Antibody Fv design against a Burkholderiaceae polymorphic toxin type 43 domain-containing protein

Target sequence: MKNYYPSGGGVEFVYDPTTSTFAVGAPKAGLFDGSPHQKLVQSIGAKDGNVVGGTFSRAPDGSIITTENSGHYGQNWTPQIEKQFQEWLSKRVGVTVNHQRWGSR

Starting Fv, numbered sequentially along each chain, its residues marked VH or VL below: VH: EVKLVESGGGLVQPGGSLRLACATSGFTFSDYRMSWVRQPPGKALEWLGFIRNKANGETTEYSASVKGRFTISRDNSQSSLYLQMNTLRAEDSATYYCARYDFSTDTFFEYWGQGTLVTVSA VL: DIVMTQSPSSLAVSAGEKVTMNCKSSQSDDWDIVIEFHLAWYQQKPGQSPKLLIYWADERASGVPDRFTGSGSGTDFALTISSVQAEDLAVYYCKQSLLPPTFGGGTKLEIK

The predicted pose of the binder on its target:
Amino acid sequence: MKNYYPSGGGVEFVYDPTTSTFAVGAPKAGLFDGSPHQKLVQSIGAKDGNVVGGTFSRAPDGSIITTENSGHYGQNWTPQIEKQFQEWLSKRVGVTVNHQRWGSR
Amino acid sequence: EVKLVESGGGLVQPGGSLRLACATSGFTFSDYRMSWVRQPPGKALEWLGFIRNKANGETTEYSASVKGRFTISRDNSQSSLYLQMNTLRAEDSATYYCARYDFSTDTFFEYWGQGTLVTVSA
Amino acid sequence: DIVMTQSPSSLAVSAGEKVTMNCKSSQSDDWDIVIEFHLAWYQQKPGQSPKLLIYWADERASGVPDRFTGSGSGTDFALTISSVQAEDLAVYYCKQSLLPPTFGGGTKLEIK
């Protein structure tokens, strides 16, 4: 994970805060159905109502940048989930995580 | 003490059916995702499917190898997990394990039963 | 499905030696999901059911001795036993937990 630098402008991720289950990457059309975020949710066996989603990228200094940009899962973010996720991911990867709020929240 | 005990294994003819049970104790069964895993003699472990906990609707997912033939169910009042196996084939011969997922991530099998042997043979 | 390939299929070492065994996940041009948060190692001693050894690629489960170390990222993962003991005789399986979960073929460890 520490050496994971997705190409382009970033990739989708999903996080289930009830289980601390995380998936990030570029799922392909043939594996599961739906949007990239929906495919990631299916890959971890999670329920839509439990999950938050966004995009993942790396800054030039090596820190992680996350957003809440997900049509299906972006509205599920709360301040509590944001704090839990940021702390969980930064501890697991060992780098700073800069989470960017999206939309009206 | 967490305890998982499988039962119901035995010798069965090809095309037959068998129902396995996993009796559990030492934890609040309805809070946990549960899985069945099998291991043919001398071979690797194979995941068969899971059933979600009560809060997540007790829905199931299956491996392609058993989908349509096997059904996972649970009885939370009896703290028991079940595997209904239909249309059995010789390649279904294995030791069958029930496994409890970790509560915090629903990802890893923290506890396993001792297994029950199923032999499908003419 | 993600295929987990373990190597070697078997090995034998003397007690006190260091052992490293490997687990590689399949990856195609059509699939790029990070699996290290879904990667576990299970130990199965002869005649016993499997036991969780390592989760999240590098975290020891409760009660697992610190001679067992999980490592790796991307598609390449390893289990290292720093000083093998006689009780470590087992088959070791890696597993990824993205749906559908898949196990590797196992590495059999024997003690000379």

All structures and binding outcomes here were computed, and none was measured.

1. VH Thr105→Gln + VL Ile33→Val improved predicted affinity over the starting design. VH Gln105, in CDR-H3, kept the hydrogen bond to target Thr21, which used the binder's backbone and so needed no particular side chain. In CDR-L1, VL Ile33 had rested against target Val24 and Leu40, whereas the shorter valine only grazed them and Gly25. Nearby, VL Ser28 gained a backbone hydrogen bond to target Lys28, and VL Asp30 met target Leu31 and Phe32. VH Arg33 lost its bond to target Gly45, and VH Asn56 its packing against target Lys47. The smaller side chain may have let CDR-L1 settle differently, but neither mutation was tested alone. This variant became the running best.

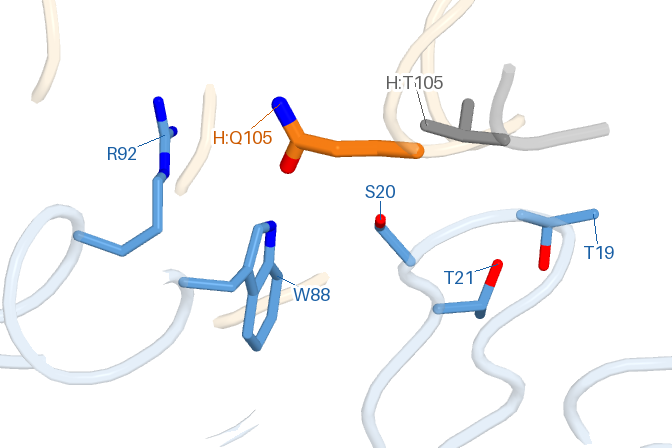
VH Thr105→Gln near target Thr19, Ser20 and Thr21, with the old side chain in gray, the new one in orange and target residues in blue. Only one of the repeated predictions is pictured each time, with dashes for its possible hydrogen bonds; the text counts only contacts that most of the models share.

2. VH Asp106→Trp + VL Val34→Ala gave much lower predicted affinity than the running best. The variant could not be placed reliably on the target, so its contacts were unknown. VH Asp106 had lain against target Thr19, while VL Val34 had contacted target Tyr4 and Val24 and paired its backbone with that of Val24. Alanine would remove much of that nonpolar contact and is less suited to strand pairing, and tryptophan might crowd the loop around target Thr19. Either could have caused the drop, and both were discarded.

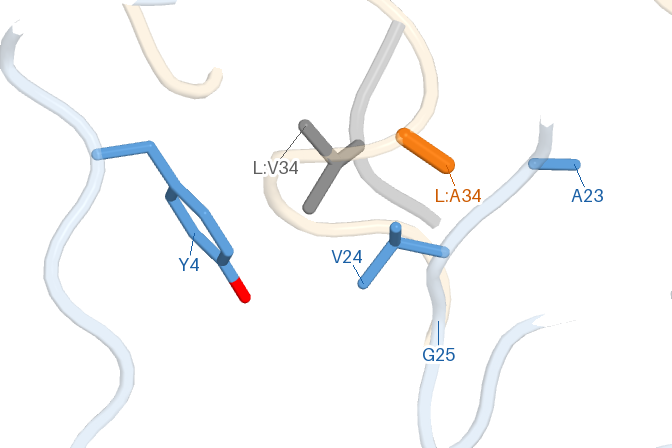
VL Val34→Ala, overlaid on the earlier design's pose, with target Tyr4, Ala23, Val24 and Gly25.

3. With VH Ser104→Asn + VL Phe37→Tyr, binding was expected to decrease sharply relative to the running best. No dependable model of the complex emerged. VH Ser104 had made a backbone hydrogen bond to target Ser20, and VL Phe37 had nestled against target Met1 and Phe22. Tyrosine adds only a hydroxyl, but burying one among nonpolar groups without a partner is costly. That was a plausible cause, though an effect of the asparagine on CDR-H3 could not be excluded. Neither mutation was kept.

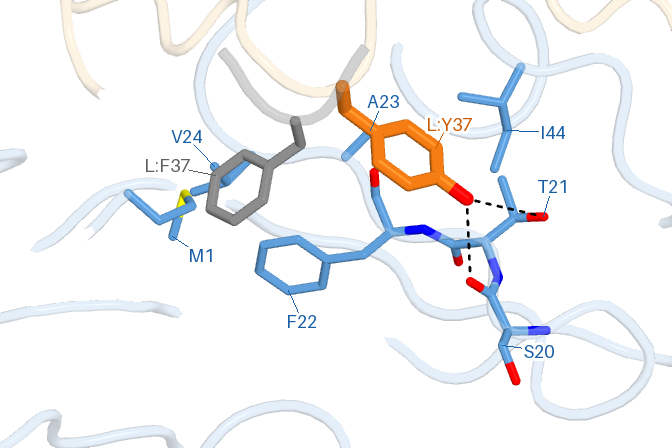
VL Phe37→Tyr among target residues including Met1, Phe22, Val24 and Ile44.

4. VL Ser28→Asp + VL Asp30→Trp left the modelled hold on the target looser than that of the running best. VL Asp28 preserved the backbone hydrogen bond to target Lys28. VL Asp30 had paired backbones with that lysine and touched target Leu31 and Phe32; the tryptophan gave up the pairing and lay against target Pro27, Leu31 and Ser43. Its neighbor, VL Trp31, lost contact with target Gly25, Phe32 and Pro36. The adjacent large rings may have competed for the same surface. The running best stayed unchanged.

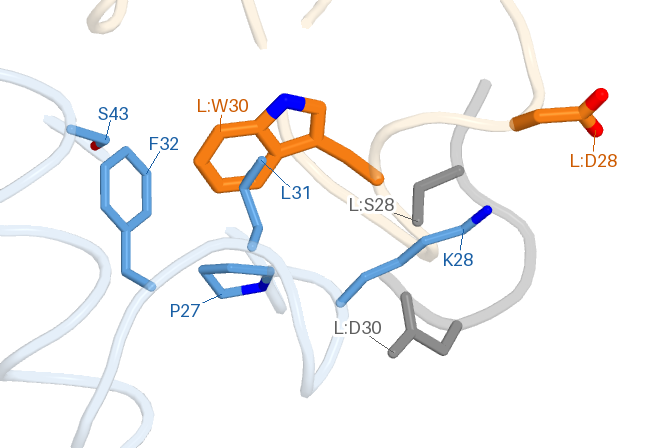
VL Ser28→Asp + VL Asp30→Trp, with the old binder overlaid on the new pose, beside target Pro27, Lys28, Leu31, Phe32 and Ser43.

5. Predicted affinity for VH Asp106→Glu + VL Glu59→Asp + VL Leu98→Tyr was severely compromised. Locally, little looked amiss. VH Glu106 still met target Thr19, VL Asp59 in CDR-L2 turned a marginal contact with target Arg92 into a salt bridge, and VL Tyr98 in CDR-L3 reached target Ile44 as well as Ser43. Elsewhere, VL Ser28 lost its bond to target Lys28, and VL Asp30 left target Leu31 and Phe32. These contacts did not readily explain so large a drop, and the variant was set aside.

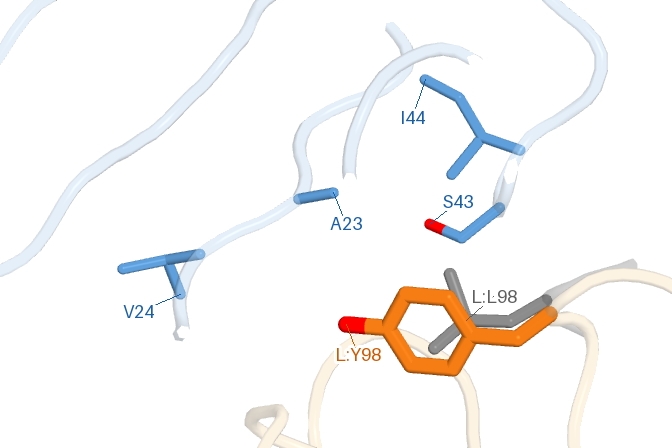
VL Leu98→Tyr with target Ala23, Val24, Ser43 and Ile44.

6. VL Val34→Ile + VL Phe37→Asn + VL Asp58→Glu had far lower computed affinity than the running best. Its binding position was too uncertain to interpret. Isoleucine added bulk where VL Val34 had fitted against target Tyr4 and Val24, and asparagine replaced the ring beside target Met1 and Phe22 with a small polar amide. VL Asp58 had only brushed target Met1. Together with variants 2 and 3, this suggested that VL 34 and VL 37 needed closely fitting nonpolar side chains, although neither was changed alone. None of these mutations was retained.

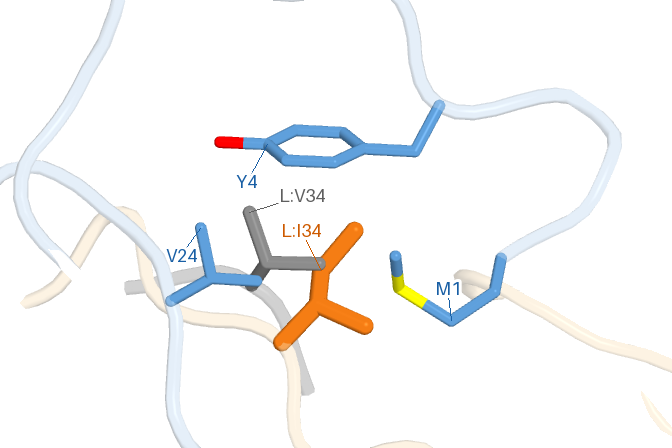
VL Val34→Ile with target Met1, Tyr4 and Val24.

7. With VH Asn56→Asp + VH Phe108→Arg + VL Trp31→Phe, binding was expected to increase relative to the running best. VH Asp56, in CDR-H2, kept the hydrogen bond to target Asn50 and added packing and a backbone hydrogen bond with target Lys47, whose positive charge may have suited an acid. Neither residue at VH 108 made a lasting contact. VL Trp31 had spread across target Gly25, Ala26, Pro27, Phe32, Pro36, Lys39 and Leu40, but phenylalanine retained only Pro27. VH Arg33 regained its bond to target Gly45, and VL Val33 settled against target Leu40. The bonds from VH Gln105 to target Thr21 and from VL Ser28 to target Lys28 disappeared, as did the contact of VL Asp30 with target Phe32. The tryptophan's broad footprint thus seemed dispensable, though no single mutation could be credited. This variant became the running best.

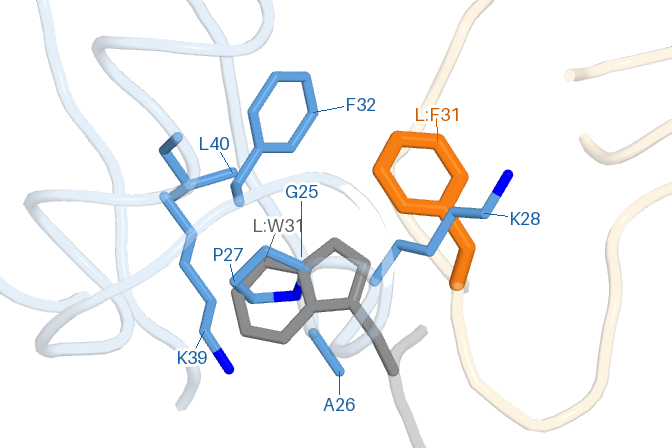
VL Trp31→Phe with target residues including Gly25, Pro27, Phe32 and Leu40.

8. VL Asp30→Leu + VL Asp32→Leu left the predicted hold much looser than that of the running best. Both positions kept their backbone pairing, VL 30 with target Lys28 and VL 32 with target Ala26, so the contacts did not account for the loss. Possibly the leucines, which found no new packing, sat poorly on this stretch of CDR-L1, or negative charge near target Lys28 was missed. Both were dropped.

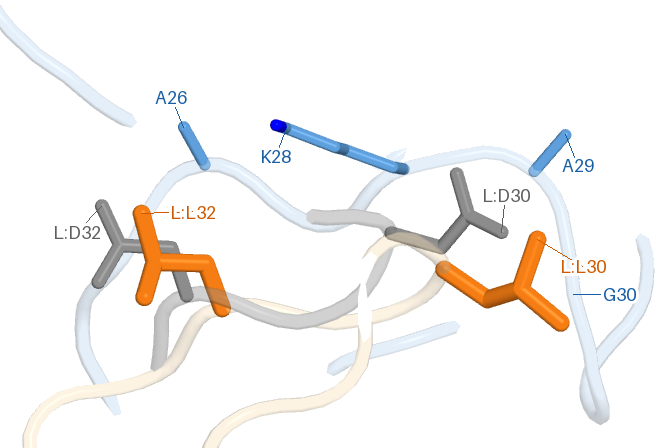
VL Asp30→Leu + VL Asp32→Leu with target Ala26, Lys28, Ala29 and Gly30.

9. Modelled affinity for VH Gly57→Asn + VL Leu99→Phe + VL Pro100→Gly was compromised relative to the running best. VH 57 only skimmed target Lys47 before and after. VL Phe99 kept the backbone bond to target Ser43 and traded the leucine's contact with target Gly45 for Phe32, Gln42 and Ser43, while VL Phe31 slipped off target Pro27. VL 100 had no stable contact in either form, but replacing rigid proline with glycine may have loosened CDR-L3. The variant was not carried forward.

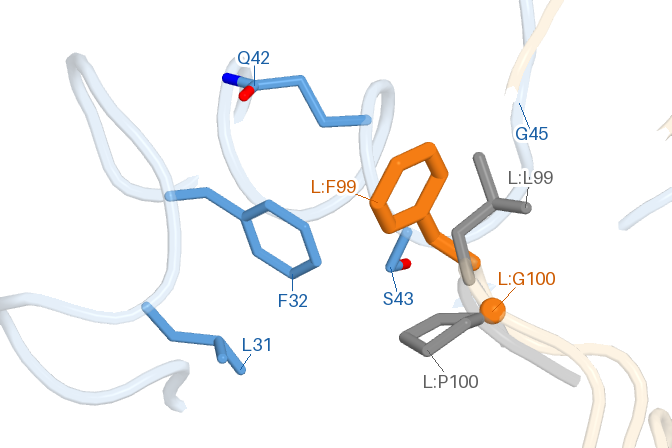
VL Leu99→Phe + VL Pro100→Gly with target Leu31, Phe32, Gln42, Ser43 and Gly45.

10. VH Phe109→Arg + VL Asp30→Glu gave higher predicted affinity than the running best. Neither new residue engaged the target consistently, and VL 30 gave up its backbone pairing with target Lys28. The gains lay elsewhere: VH Phe103 met target Thr19, VL Asp32 met target Lys28, and VL Trp56 reached target Ser20. The benefit was therefore probably indirect, perhaps through loop shape or charge. Unlike the tryptophan and leucine tried at VL 30, glutamate preserved the negative charge. This variant became the running best.

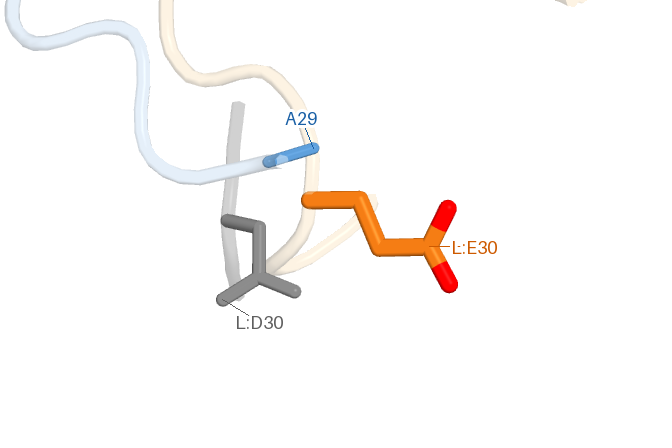
VL Asp30→Glu near target Ala29.

11. With VH Lys54→Glu + VL Asp32→Tyr + VL Ala57→Leu, binding was expected to stay about level with the running best. VH 54 and VL 57 remained clear of the target. VL Tyr32 kept the backbone pairing with target Ala26 but lost the aspartate's contact with target Lys28, and VL Phe37 parted from target Phe22. Even the charge reversal in VH brought no evident benefit, and the running best was kept.

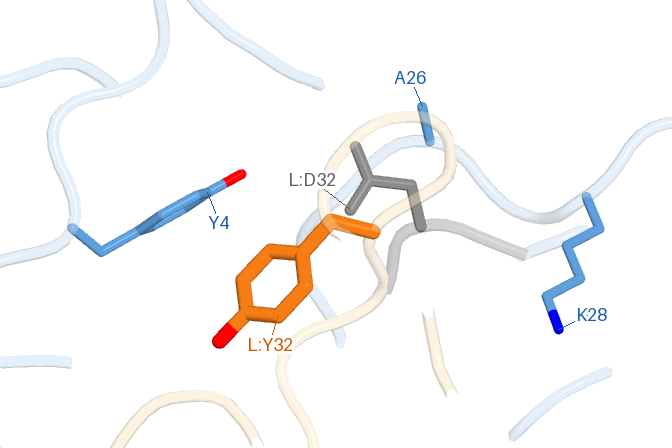
VL Asp32→Tyr with target Tyr4, Ala26 and Lys28.

12. VL Asp32→Tyr + VL Ala57→Leu left the computed hold essentially as it was in the running best. Here VL Tyr32 retained both the pairing with target Ala26 and the contact with target Lys28, while VL Leu57 made no lasting contact. Comparison with variant 11 suggested that VH Lys54→Glu had mattered little. VL 32 apparently did not need its charge, which made loss of that charge alone an unlikely explanation for variant 8. Neither mutation was adopted.

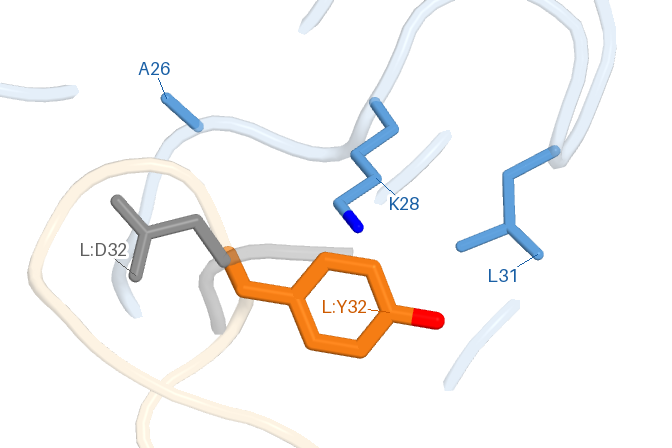
VL Asp32→Tyr with target Ala26, Lys28 and Leu31.

13. Predicted affinity for VH Arg52→Ile + VL Trp56→Tyr was compromised. VH Arg52 had bonded to the backbone of target Gly45 and lain along target Lys47 despite their like charges. Isoleucine removed that repulsion but also both contacts. VL Trp56 had rested against target Ser20, Trp88 and Arg92; tyrosine still packed against the latter two and hydrogen-bonded to Trp88 and the Ser20 backbone. However, VL Glu59 lost its salt bridge to target Arg92. The new bonds apparently did not repay these losses, and the running best stood.

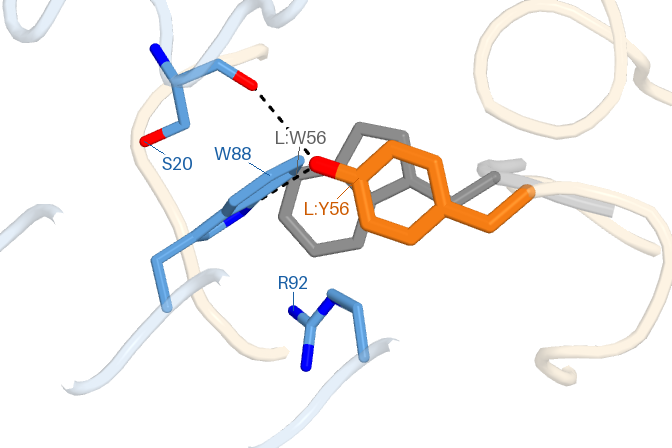
VL Trp56→Tyr with target Ser20, Trp88 and Arg92.

14. VH Asp31→Asn + VH Lys54→Glu + VL Asp32→Tyr had modelled affinity similar to that of the running best. VH 31, in CDR-H1, and VH 54 stayed off the target. VL Tyr32 held the pairing with target Ala26 without touching target Lys28, and VH Arg108 gained a hydrogen bond to the backbone of target Ser20. These shifts seemed to matter little overall, and the mutations were not kept.

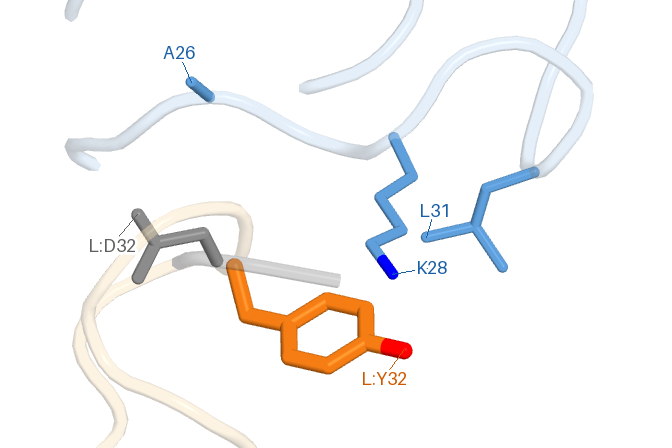
VL Asp32→Tyr beside target Ala26, Lys28 and Leu31.

15. With VH Asp31→Asn + VL Asp32→Tyr, binding was expected to remain roughly level with the running best. VH Asn31 made no stable contact, VL Tyr32 engaged both target Ala26 and Lys28, and VH Arg108 again bonded to target Ser20. The Lys28 contact had come and gone across the VL Tyr32 variants with little predicted effect, suggesting that this position contributed mainly through its backbone. The running best was retained.

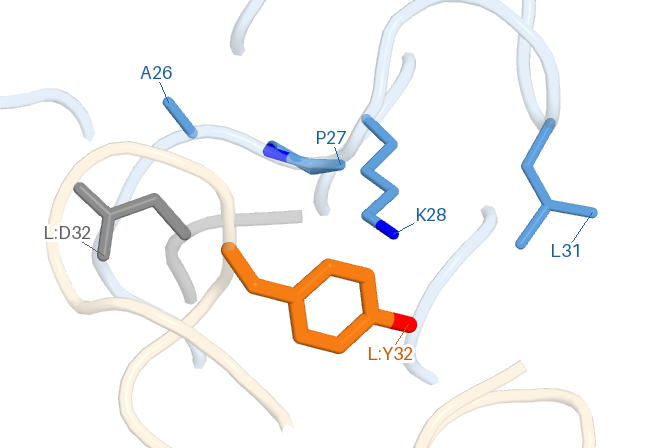
VL Asp32→Tyr with target Ala26, Pro27, Lys28 and Leu31.

The best design overall was variant 10, which had a confidently modelled interface and was predicted to bind far better than the start. It carried VH Asn56→Asp + VH Thr105→Gln + VH Phe108→Arg + VH Phe109→Arg + VL Asp30→Glu + VL Trp31→Phe + VL Ile33→Val.

Final sequence: VH: EVKLVESGGGLVQPGGSLRLACATSGFTFSDYRMSWVRQPPGKALEWLGFIRNKADGETTEYSASVKGRFTISRDNSQSSLYLQMNTLRAEDSATYYCARYDFSQDTRREYWGQGTLVTVSA VL: DIVMTQSPSSLAVSAGEKVTMNCKSSQSDEFDVVIEFHLAWYQQKPGQSPKLLIYWADERASGVPDRFTGSGSGTDFALTISSVQAEDLAVYYCKQSLLPPTFGGGTKLEIK

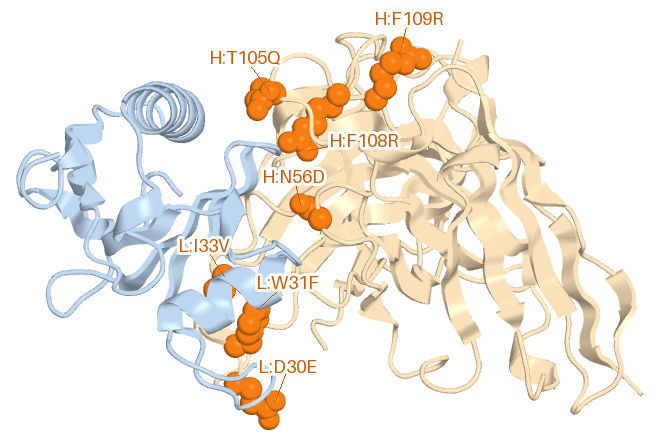
The whole final complex, with the target in pale blue, the binder in pale orange and side chains that differ from the start as orange spheres.

The predictions favored a binder that laid CDR-L1 along the target's strand, with backbone pairing from VL 32 to target Ala26 and from VL Val34 to target Val24, and a bond from VL His38 to the backbone of target Phe22. Closely fitting nonpolar side chains accompanied this: VL Val33 against target Pro27 and Leu40, VL Val34 against target Tyr4 and Val24, and VL Phe37 among target Met1, Phe22, Trp88, Arg92 and Val93. VL Glu36 also held target Met1.

Around that core, the favored design met target Arg92 with the ring of VL Trp56 and the acids VL Asp58 and VL Glu59, and the helix at target Ser43 with VL Leu98 and VL Leu99. VH Arg33 and VH Arg52 donated hydrogen bonds to the target Gly45 backbone, and VH Asp56 met target Lys47 and Asn50. VH Phe103 and VH Arg108 engaged target Thr19.

The predictions argued against resizing VL Val34, adding polarity at VL 37, putting hydrophobic residues at VL 30, placing aromatics at VL 98 or VL 99, and removing VH Arg52. Each warning rested on combined mutations, so none was isolated. The substitutions tried at VH 31, VH 54 and VL 57, and tyrosine at VL 32, were tolerated without predicted gain.